A histidine stood out from one helix of the binding site, beside a tryptophan and not far from loops bearing acidic side chains. The target was an N-acetyltransferase family protein from the Vibrio orientalis group, and the binder was a helical miniprotein of 92 residues. All structures and outcomes described here were computed, and none was measured.

Target sequence: MEIRAGKLDDVAAITDIFNYYIEHTNARFEEHVFTQENRRHWFSQFSCNSKHQLFVATDNSELLGFACSQPYRDISAFEETTEVTVYLVSAARGRGVGSKLYSQLLSSISNYGVHRVLSGIALPNDASVALHKRFGFREIGVFNEYAKKNGQYISSVWLEKSLN

Starting binder sequence: GRLSREERLKKFRKEVEELIEYAKKNPKMTLEDVKEELKRLVDKYFGGKFPKYRIKNILRSLIESGMEREEAIERLGYAMIYIIKRELRRRR

Predicted starting complex, target first:
């Protein structure tokens, strides 16, 4: 298994991962799947040597998952705050892939003036919460039933990590 | 009146995609030239100021990473489309 910076050629597989979560889980709140074109434009915001990076995990050329850091908001007051996320294919769960992705991502962005890192996790998702806590994130709170998808109310827990 | 936000975004996106293809075929066009053309297109369709620090930082990173020219052109253009689209949604 290899962890590397994402490339444009990864966008098709990344889009498939997003769309699995959109169609089959509550981890994403979109009503409609993404096109590859949409995710290609989204992907192009990431770059090495910046606060906003994307890493992929691969095994035998198969993409197992990705993790990325994005602006929390495009307002200058939040320039030093990022939001991170990680998504895995089902076959990659329980193999330490999320930990390897977050290890690389958090280590890499720490060099670029990131002060705080945030993550919102749709509940239930014990595995993701445990992963974030292993990386030093602390629970800030739960937004109770603040989203509605497919007739169901969904809560998210929000966590924060300091990077300095 | 004038074109709707959606119509302007569609035309902007088309012109950015044309710029990408043109720049890939014209090796004398530098990444700085591409950035300046993207800025001109933003002004043409949206006027005013957009978050320039994102595009400037992205260009700097593409250059520092030694990314192949064709991919760098694509990344810069696609990132601009994404940033404008995100900014238009926030202004609703």
């Amino acid at each position: 298994m290899e962890i590397r910076a994402g490339k444009l050629d990864d966008v098709a597989a990344i889009t498939d991962i997003f769309n699995y979560y959109i169609e089959h889980t509550n981890a994403r709140f979109e009503e409609h799947v993404f096109t590859q074109e949409n995710r290609r434009h989204w992907f192009s915001q990431f770059s090495c040597n910046s606060k906003h990076q994307l890493f992929v995990a691969t095994d035998n050329s198969e993409l197992l998952g990705f993790a990325c850091s994005q602006p929390y908001r495009d307002i200058s007051a939040f320039e030093e705050t990022t939001e991170v996320t990680v998504y895995l294919v089902s076959a990659a769960r329980g193999r330490g892939v999320g930990s390897k992705l977050y290890s690389q991502l958090l280590s890499s962005i720490s060099n670029y003036g990131v002060h705080r890192v945030l993550s919102g996790i749709a509940l239930p998702n014990d595995a993701s919460v445990a992963l974030h806590k292993r990386f030093g994130f602390r629970e800030i709170g739960v937004f109770n039933e603040y989203a509605k998808k497919n007739g169901q109310y969904i809560s998210s827990v929000w966590l924060e990590k300091s990077l300095n | 009146g004038r074109l709707s936000r959606e119509e302007r975004l569609k035309k902007f996106r088309k012109e950015v995609e044309e710029l990408i293809e043109y720049a890939k075929k014209n090796p004398k066009m530098t990444l700085e030239d591409v950035k300046e053309e993207l800025k001109r297109l933003v002004d043409k369709y949206f006027g005013g100021k957009f978050p320039k620090y994102r595009i400037k930082n992205i260009l700097r990173s593409l250059i520092e990473s030694g990314m192949e020219r064709e991919e760098a052109i694509e990344r810069l253009g696609y990132a601009m489309i994404y940033i404008i689209k995100r900014e238009l949604r926030r202004r609703r």

Each variant was made from, and compared with, the best design up to that point, termed the parent sequence.

## Tyr82Glu

With Tyr82Glu, the binder was predicted to hold the target far more loosely. Tyr82, in binder helix 4, had rested against target His41, Trp42 and Gln45, whereas the variant could not be placed reliably. A short, charged side chain was probably a poor cover for this partly aromatic surface.

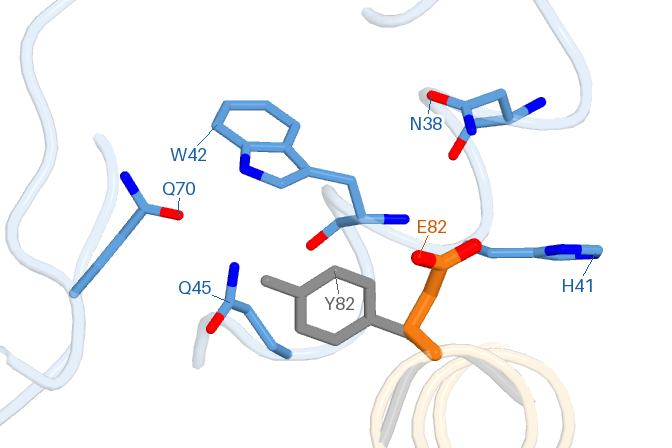
Tyr82Glu overlaid on the parent pose near target His41, Trp42 and Gln45, with the old side chain gray, the new one orange and target residues blue. Dashes in these pictures mark polar contacts in a single prediction; some don't hold up in repeat predictions, and the text doesn't count them.

## Glu17Tyr

Glu17Tyr was computed to be highly favorable for binding. In binder helix 1, Glu17 had lain near the like charge of target Glu37. Tyrosine hydrogen-bonded to both Glu37 and His41, apparently turning a repulsion into an attraction. This variant became the parent sequence.

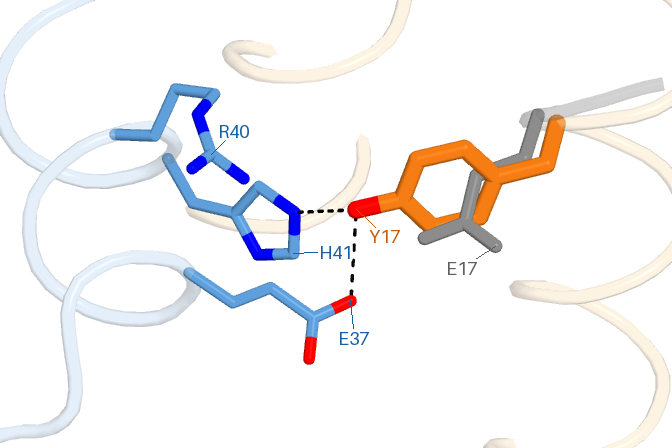
Glu17Tyr with target Glu37, Arg40 and His41.

## Arg54Phe

For predicted binding, Arg54Phe was detrimental. Arg54, in binder helix 3, had formed a salt bridge with target Asp74. Phenylalanine lay against target Pro71 and Asp74 and made a backbone hydrogen bond to the latter, but this seemingly did not repay the lost charge pairing.

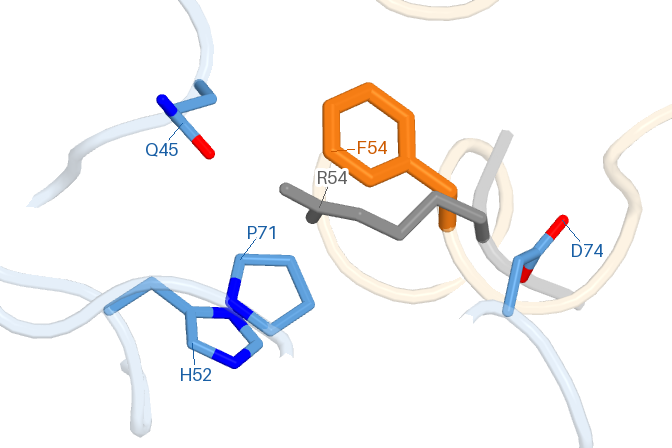
Arg54Phe with target Gln45, Pro71 and Asp74.

## Tyr78Gln

The binder was altered by Tyr78Gln, and its modelled grip loosened sharply. The ring of Tyr78, in helix 4, had contacted target Leu8, Arg40 and His41. With glutamine no dependable binding arrangement emerged, suggesting that this patch required a broad, flat side chain.

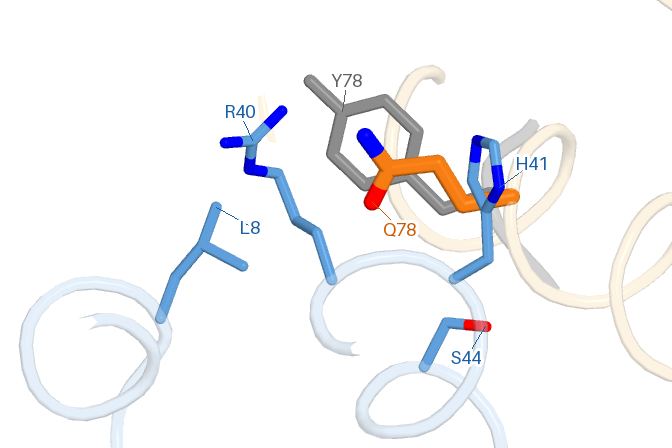
Tyr78Gln with target Leu8, Arg40 and His41.

## Ser61Leu

The Ser61Leu variant was expected to bind much more weakly. Ser61, in binder helix 3, had hydrogen-bonded to target Ser47, while leucine pressed against Ser47 and Ser50. A bulky, nonpolar group may have crowded this polar target loop.

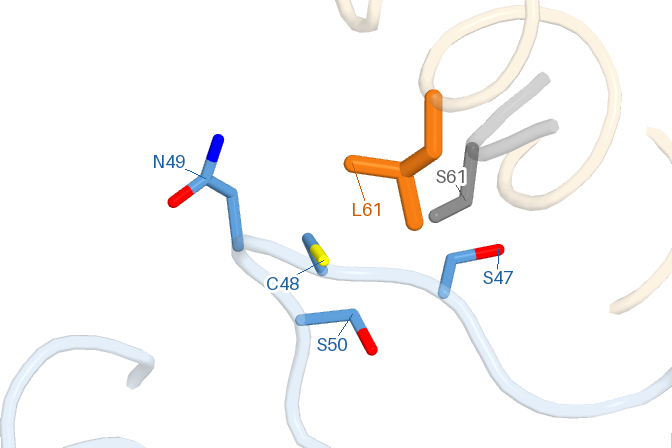
Ser61Leu beside the target loop from Ser47 to Ser50.

## Arg75Asp

Arg75Asp was strongly unfavorable for predicted binding. From binder helix 4, Arg75 had reached target Leu8, Phe43 and Ser44 and hydrogen-bonded to the backbone of Phe46. The variant had no trustworthy placement, plausibly because aspartate lacked both the length and the hydrogen-bond donors of arginine.

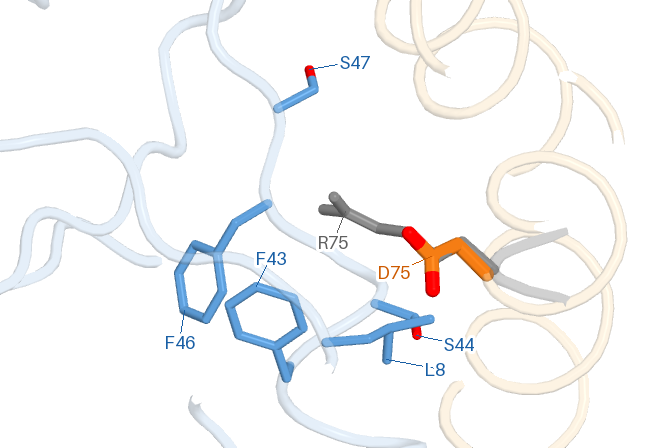
Arg75Asp overlaid on the parent pose near target Leu8, Phe43, Ser44 and Phe46.

## Ser61Gly

For binding to the target, Ser61Gly was predicted to be beneficial. Glycine gave up the hydrogen bond to target Ser47 and only grazed Ser47 and Cys48. Elsewhere, binder Glu64 gained a hydrogen bond to target Asn49, Arg86 gained one to the target Pro71 backbone, and binder Arg90 met target Ile75. Together with the leucine result, this suggested that a small residue let the surfaces settle together. The replacement was carried forward.

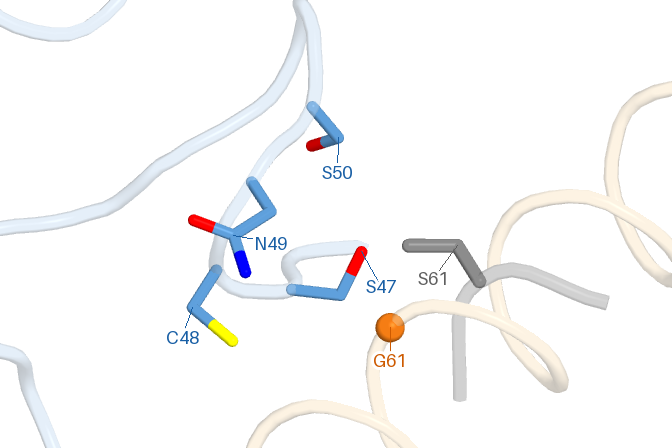
Ser61Gly with target Ser47, Cys48 and Asn49.

## Glu64His

Introducing Glu64His loosened the computed grip on the target. In binder helix 3, the hydrogen bond from Glu64 to target Asn49 gave way to one involving the backbone. The new contacts of binder Arg86 and Arg90 also vanished, while Tyr53 and Arg75 gained others, so the cause was hard to localize.

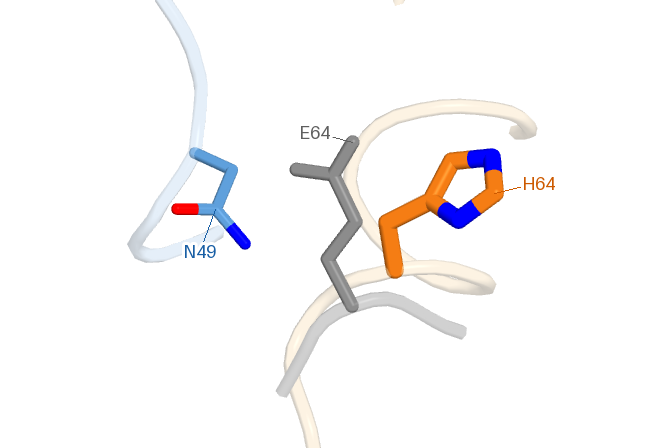
Glu64His with target Asn49.

## Arg54Glu

With Arg54Glu, the binder was predicted to attach far more loosely. Arginine had hydrogen-bonded to target Gln45, contacted Pro71 and paired with Asp74. Glutamate instead set a negative charge beside Asp74, which binder Glu87 now also approached. Repulsion probably compounded the loss of the salt bridge.

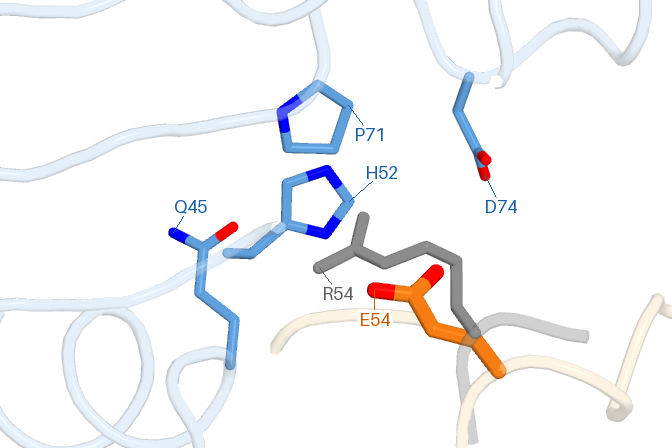
Arg54Glu with target Gln45, Pro71 and Asp74.

## Ala79Lys/Arg86Ile

Ala79Lys/Arg86Ile was very unfavorable for modelled binding. In binder helix 4, Ala79 had sat against target Ser44, and Arg86 had engaged Asp74 and the Pro71 backbone of the target. No convincing complex was obtained. Crowding by lysine, loss of the salt bridge at position 86, or both could have been responsible.

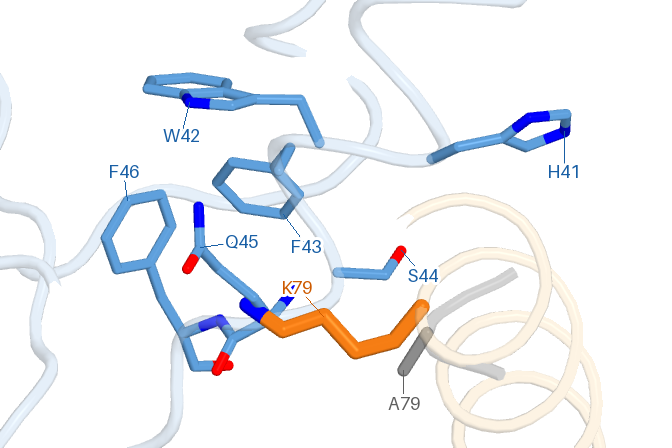
Ala79Lys overlaid on the parent pose near target His41, Ser44 and Gln45.

## Tyr53Phe/Ile58Gln

For predicted binding, Tyr53Phe/Ile58Gln was severely detrimental. In binder helix 3, Tyr53 had leaned on target Glu79 and Ile58 on target Gln45. Phe53 found no lasting partner, Gln58 merely brushed target Asp74, and binder Glu64, Arg86 and Arg90 lost contacts. This variant alone could not separate the two replacements.

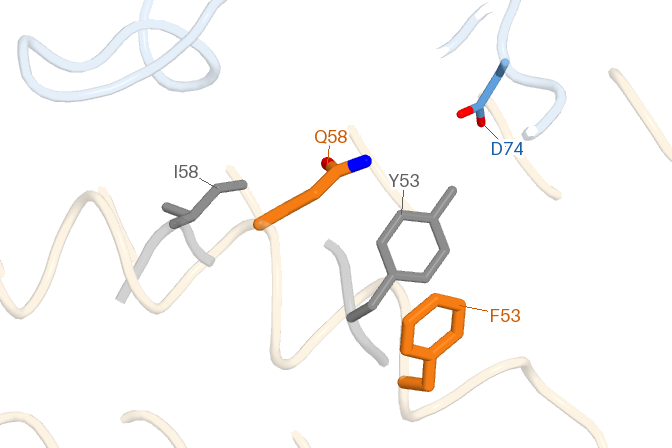
Tyr53Phe/Ile58Gln near target Asp74, with the parent binder overlaid on the new pose.

## Arg54His

The binder was changed by Arg54His, which weakened its expected hold. Histidine stayed against target Gln45 and Pro71 but made neither the hydrogen bond to Gln45 nor the salt bridge to Asp74. As with phenylalanine and glutamate, the absence of a long, positive side chain was the likely cost.

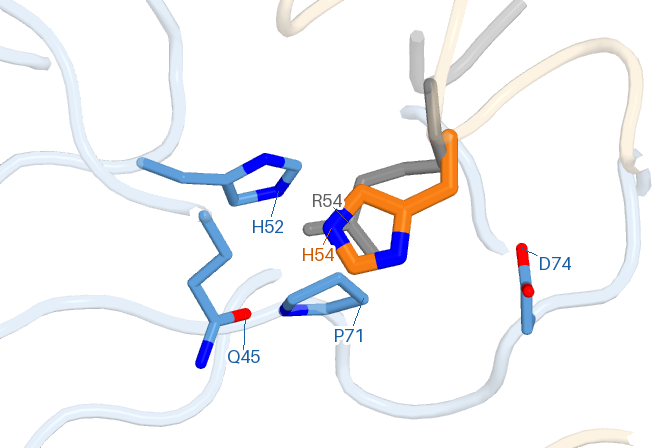
Arg54His with target Gln45, Pro71 and Asp74.

## Tyr53His/Tyr78Trp

The Tyr53His/Tyr78Trp variant was predicted to bind about as well as the parent sequence, and was not adopted. Trp78 preserved the contacts with target Leu8, Arg40 and His41, whereas His53 left target Glu79 and only skimmed Ile75 and Ser76. Binder Arg13 gained a salt bridge to target Glu37. Another aromatic ring seemed acceptable at position 78, although opposing effects may have cancelled.

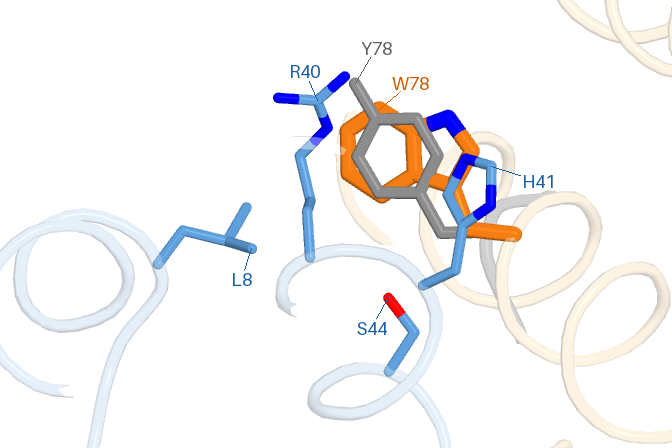
Tyr78Trp with target Leu8, Arg40 and His41.

## Tyr53Phe/Arg86Lys

Tyr53Phe/Arg86Lys was favorable for computed binding, and both replacements entered the parent sequence. Where tyrosine had touched only target Glu79, Phe53 also lay along Asp74, Ile75 and Ser76. Lys86 kept the salt bridge to Asp74 but lost the hydrogen bond to the target Pro71 backbone, and binder Asn57 gained a hydrogen bond to Glu79. Neither replacement could be credited alone, particularly as Phe53 had made no stable contact when paired with Gln58.

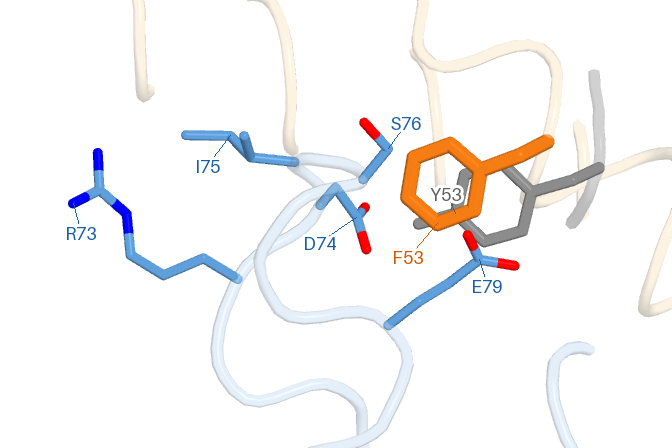
Tyr53Phe with target Asp74, Ile75, Ser76 and Glu79.

## Asn57Tyr

For binding to the target, Asn57Tyr was modelled as detrimental. Asn57, in binder helix 3, had hydrogen-bonded to target Glu79, while tyrosine scarcely met Glu79 or Ser47. Binder Phe53 and Pro51 also lost contacts, so the larger ring may have disturbed their seating on the target loop.

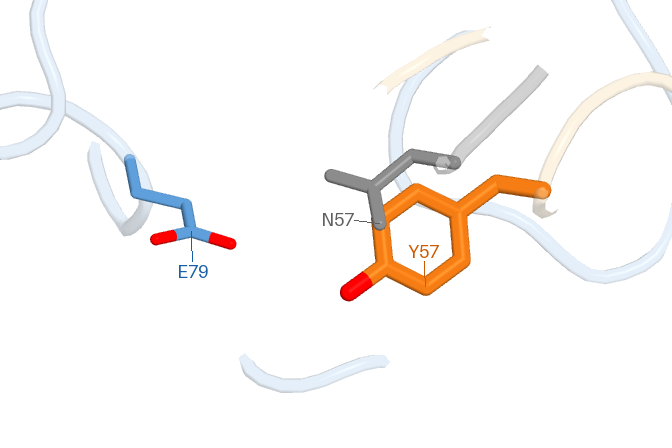
Asn57Tyr with target Glu79.

## Phe53Ala

The binder was trimmed by Phe53Ala, and its predicted grip slackened. Alanine kept none of the ring's contacts along the target loop from Asp74 to Glu79, and binder Pro51, Asn57 and Glu64 lost theirs, despite gains in helix 4. In this parent sequence, the ring appeared to steady the neighboring interface.

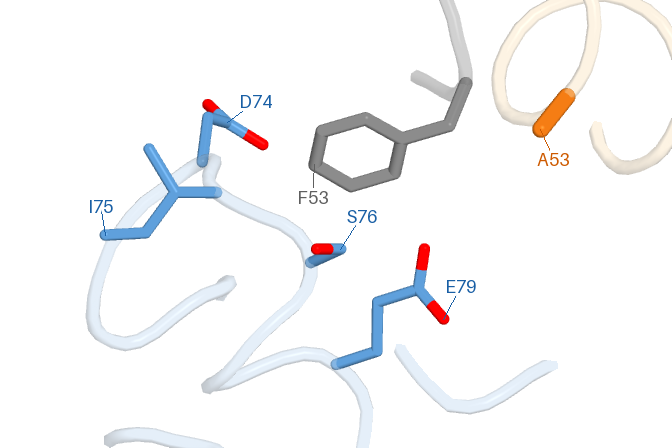
Phe53Ala with target Asp74, Ile75, Ser76 and Glu79.

## Pro51Lys

With Pro51Lys, the binder was expected to bind more loosely. Pro51, in a binder loop, had rested on target Asp74. Lysine made no persistent contact despite its complementary charge, and the hydrogen bond from binder Asn57 to target Glu79 disappeared. The rigidity of proline may have helped to position the adjoining helix.

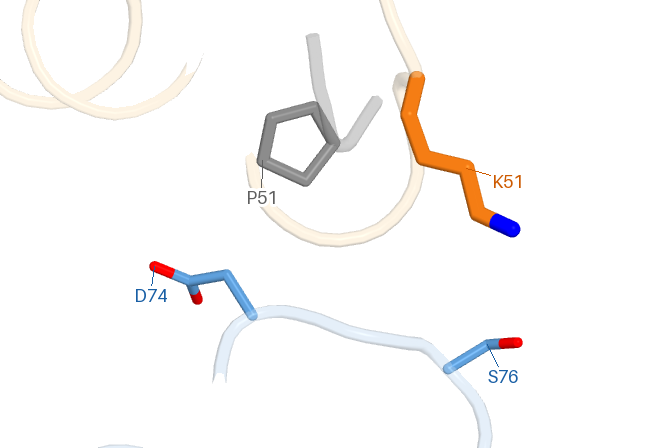
Pro51Lys with target Asp74 and Ser76.

## What the target favored

The best design carried Glu17Tyr/Tyr53Phe/Ser61Gly/Arg86Lys. It was predicted to bind far better than the starting sequence, with a confidently modelled interface.

Final binder sequence: GRLSREERLKKFRKEVYELIEYAKKNPKMTLEDVKEELKRLVDKYFGGKFPKFRIKNILRGLIESGMEREEAIERLGYAMIYIIKKELRRRR

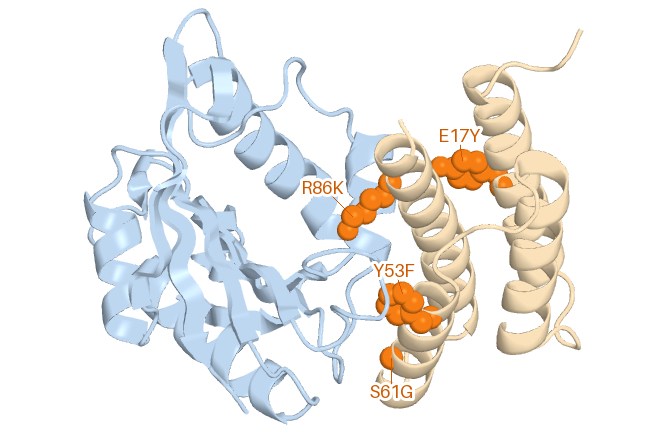
The final complex, with the target pale blue, the binder pale orange and side chains that differed from the start as orange spheres.

The predictions favored aromatic side chains around target His41: tyrosine at binder position 82, tyrosine or possibly tryptophan at 78, and a tyrosine at 17 that also hydrogen-bonded to target Glu37. They favored arginine at binder position 75, reaching the target Phe46 backbone, and at 54, opposite target Asp74, with positive charge also retained at 86. Binder Pro51, Phe53 and Asn57 suited the acidic target loop, glycine at 61 suited the loop around target Ser47, and glutamate was preferred to histidine at 64. Binder Ile58 and Ala79 seemed best retained, although each was changed only in a pair.

The predictions argued against negative charge facing target Glu37 or Asp74, bulk at binder positions 57 and 61, and shorter polar or acidic replacements for the anchoring residues at 75, 78 and 82.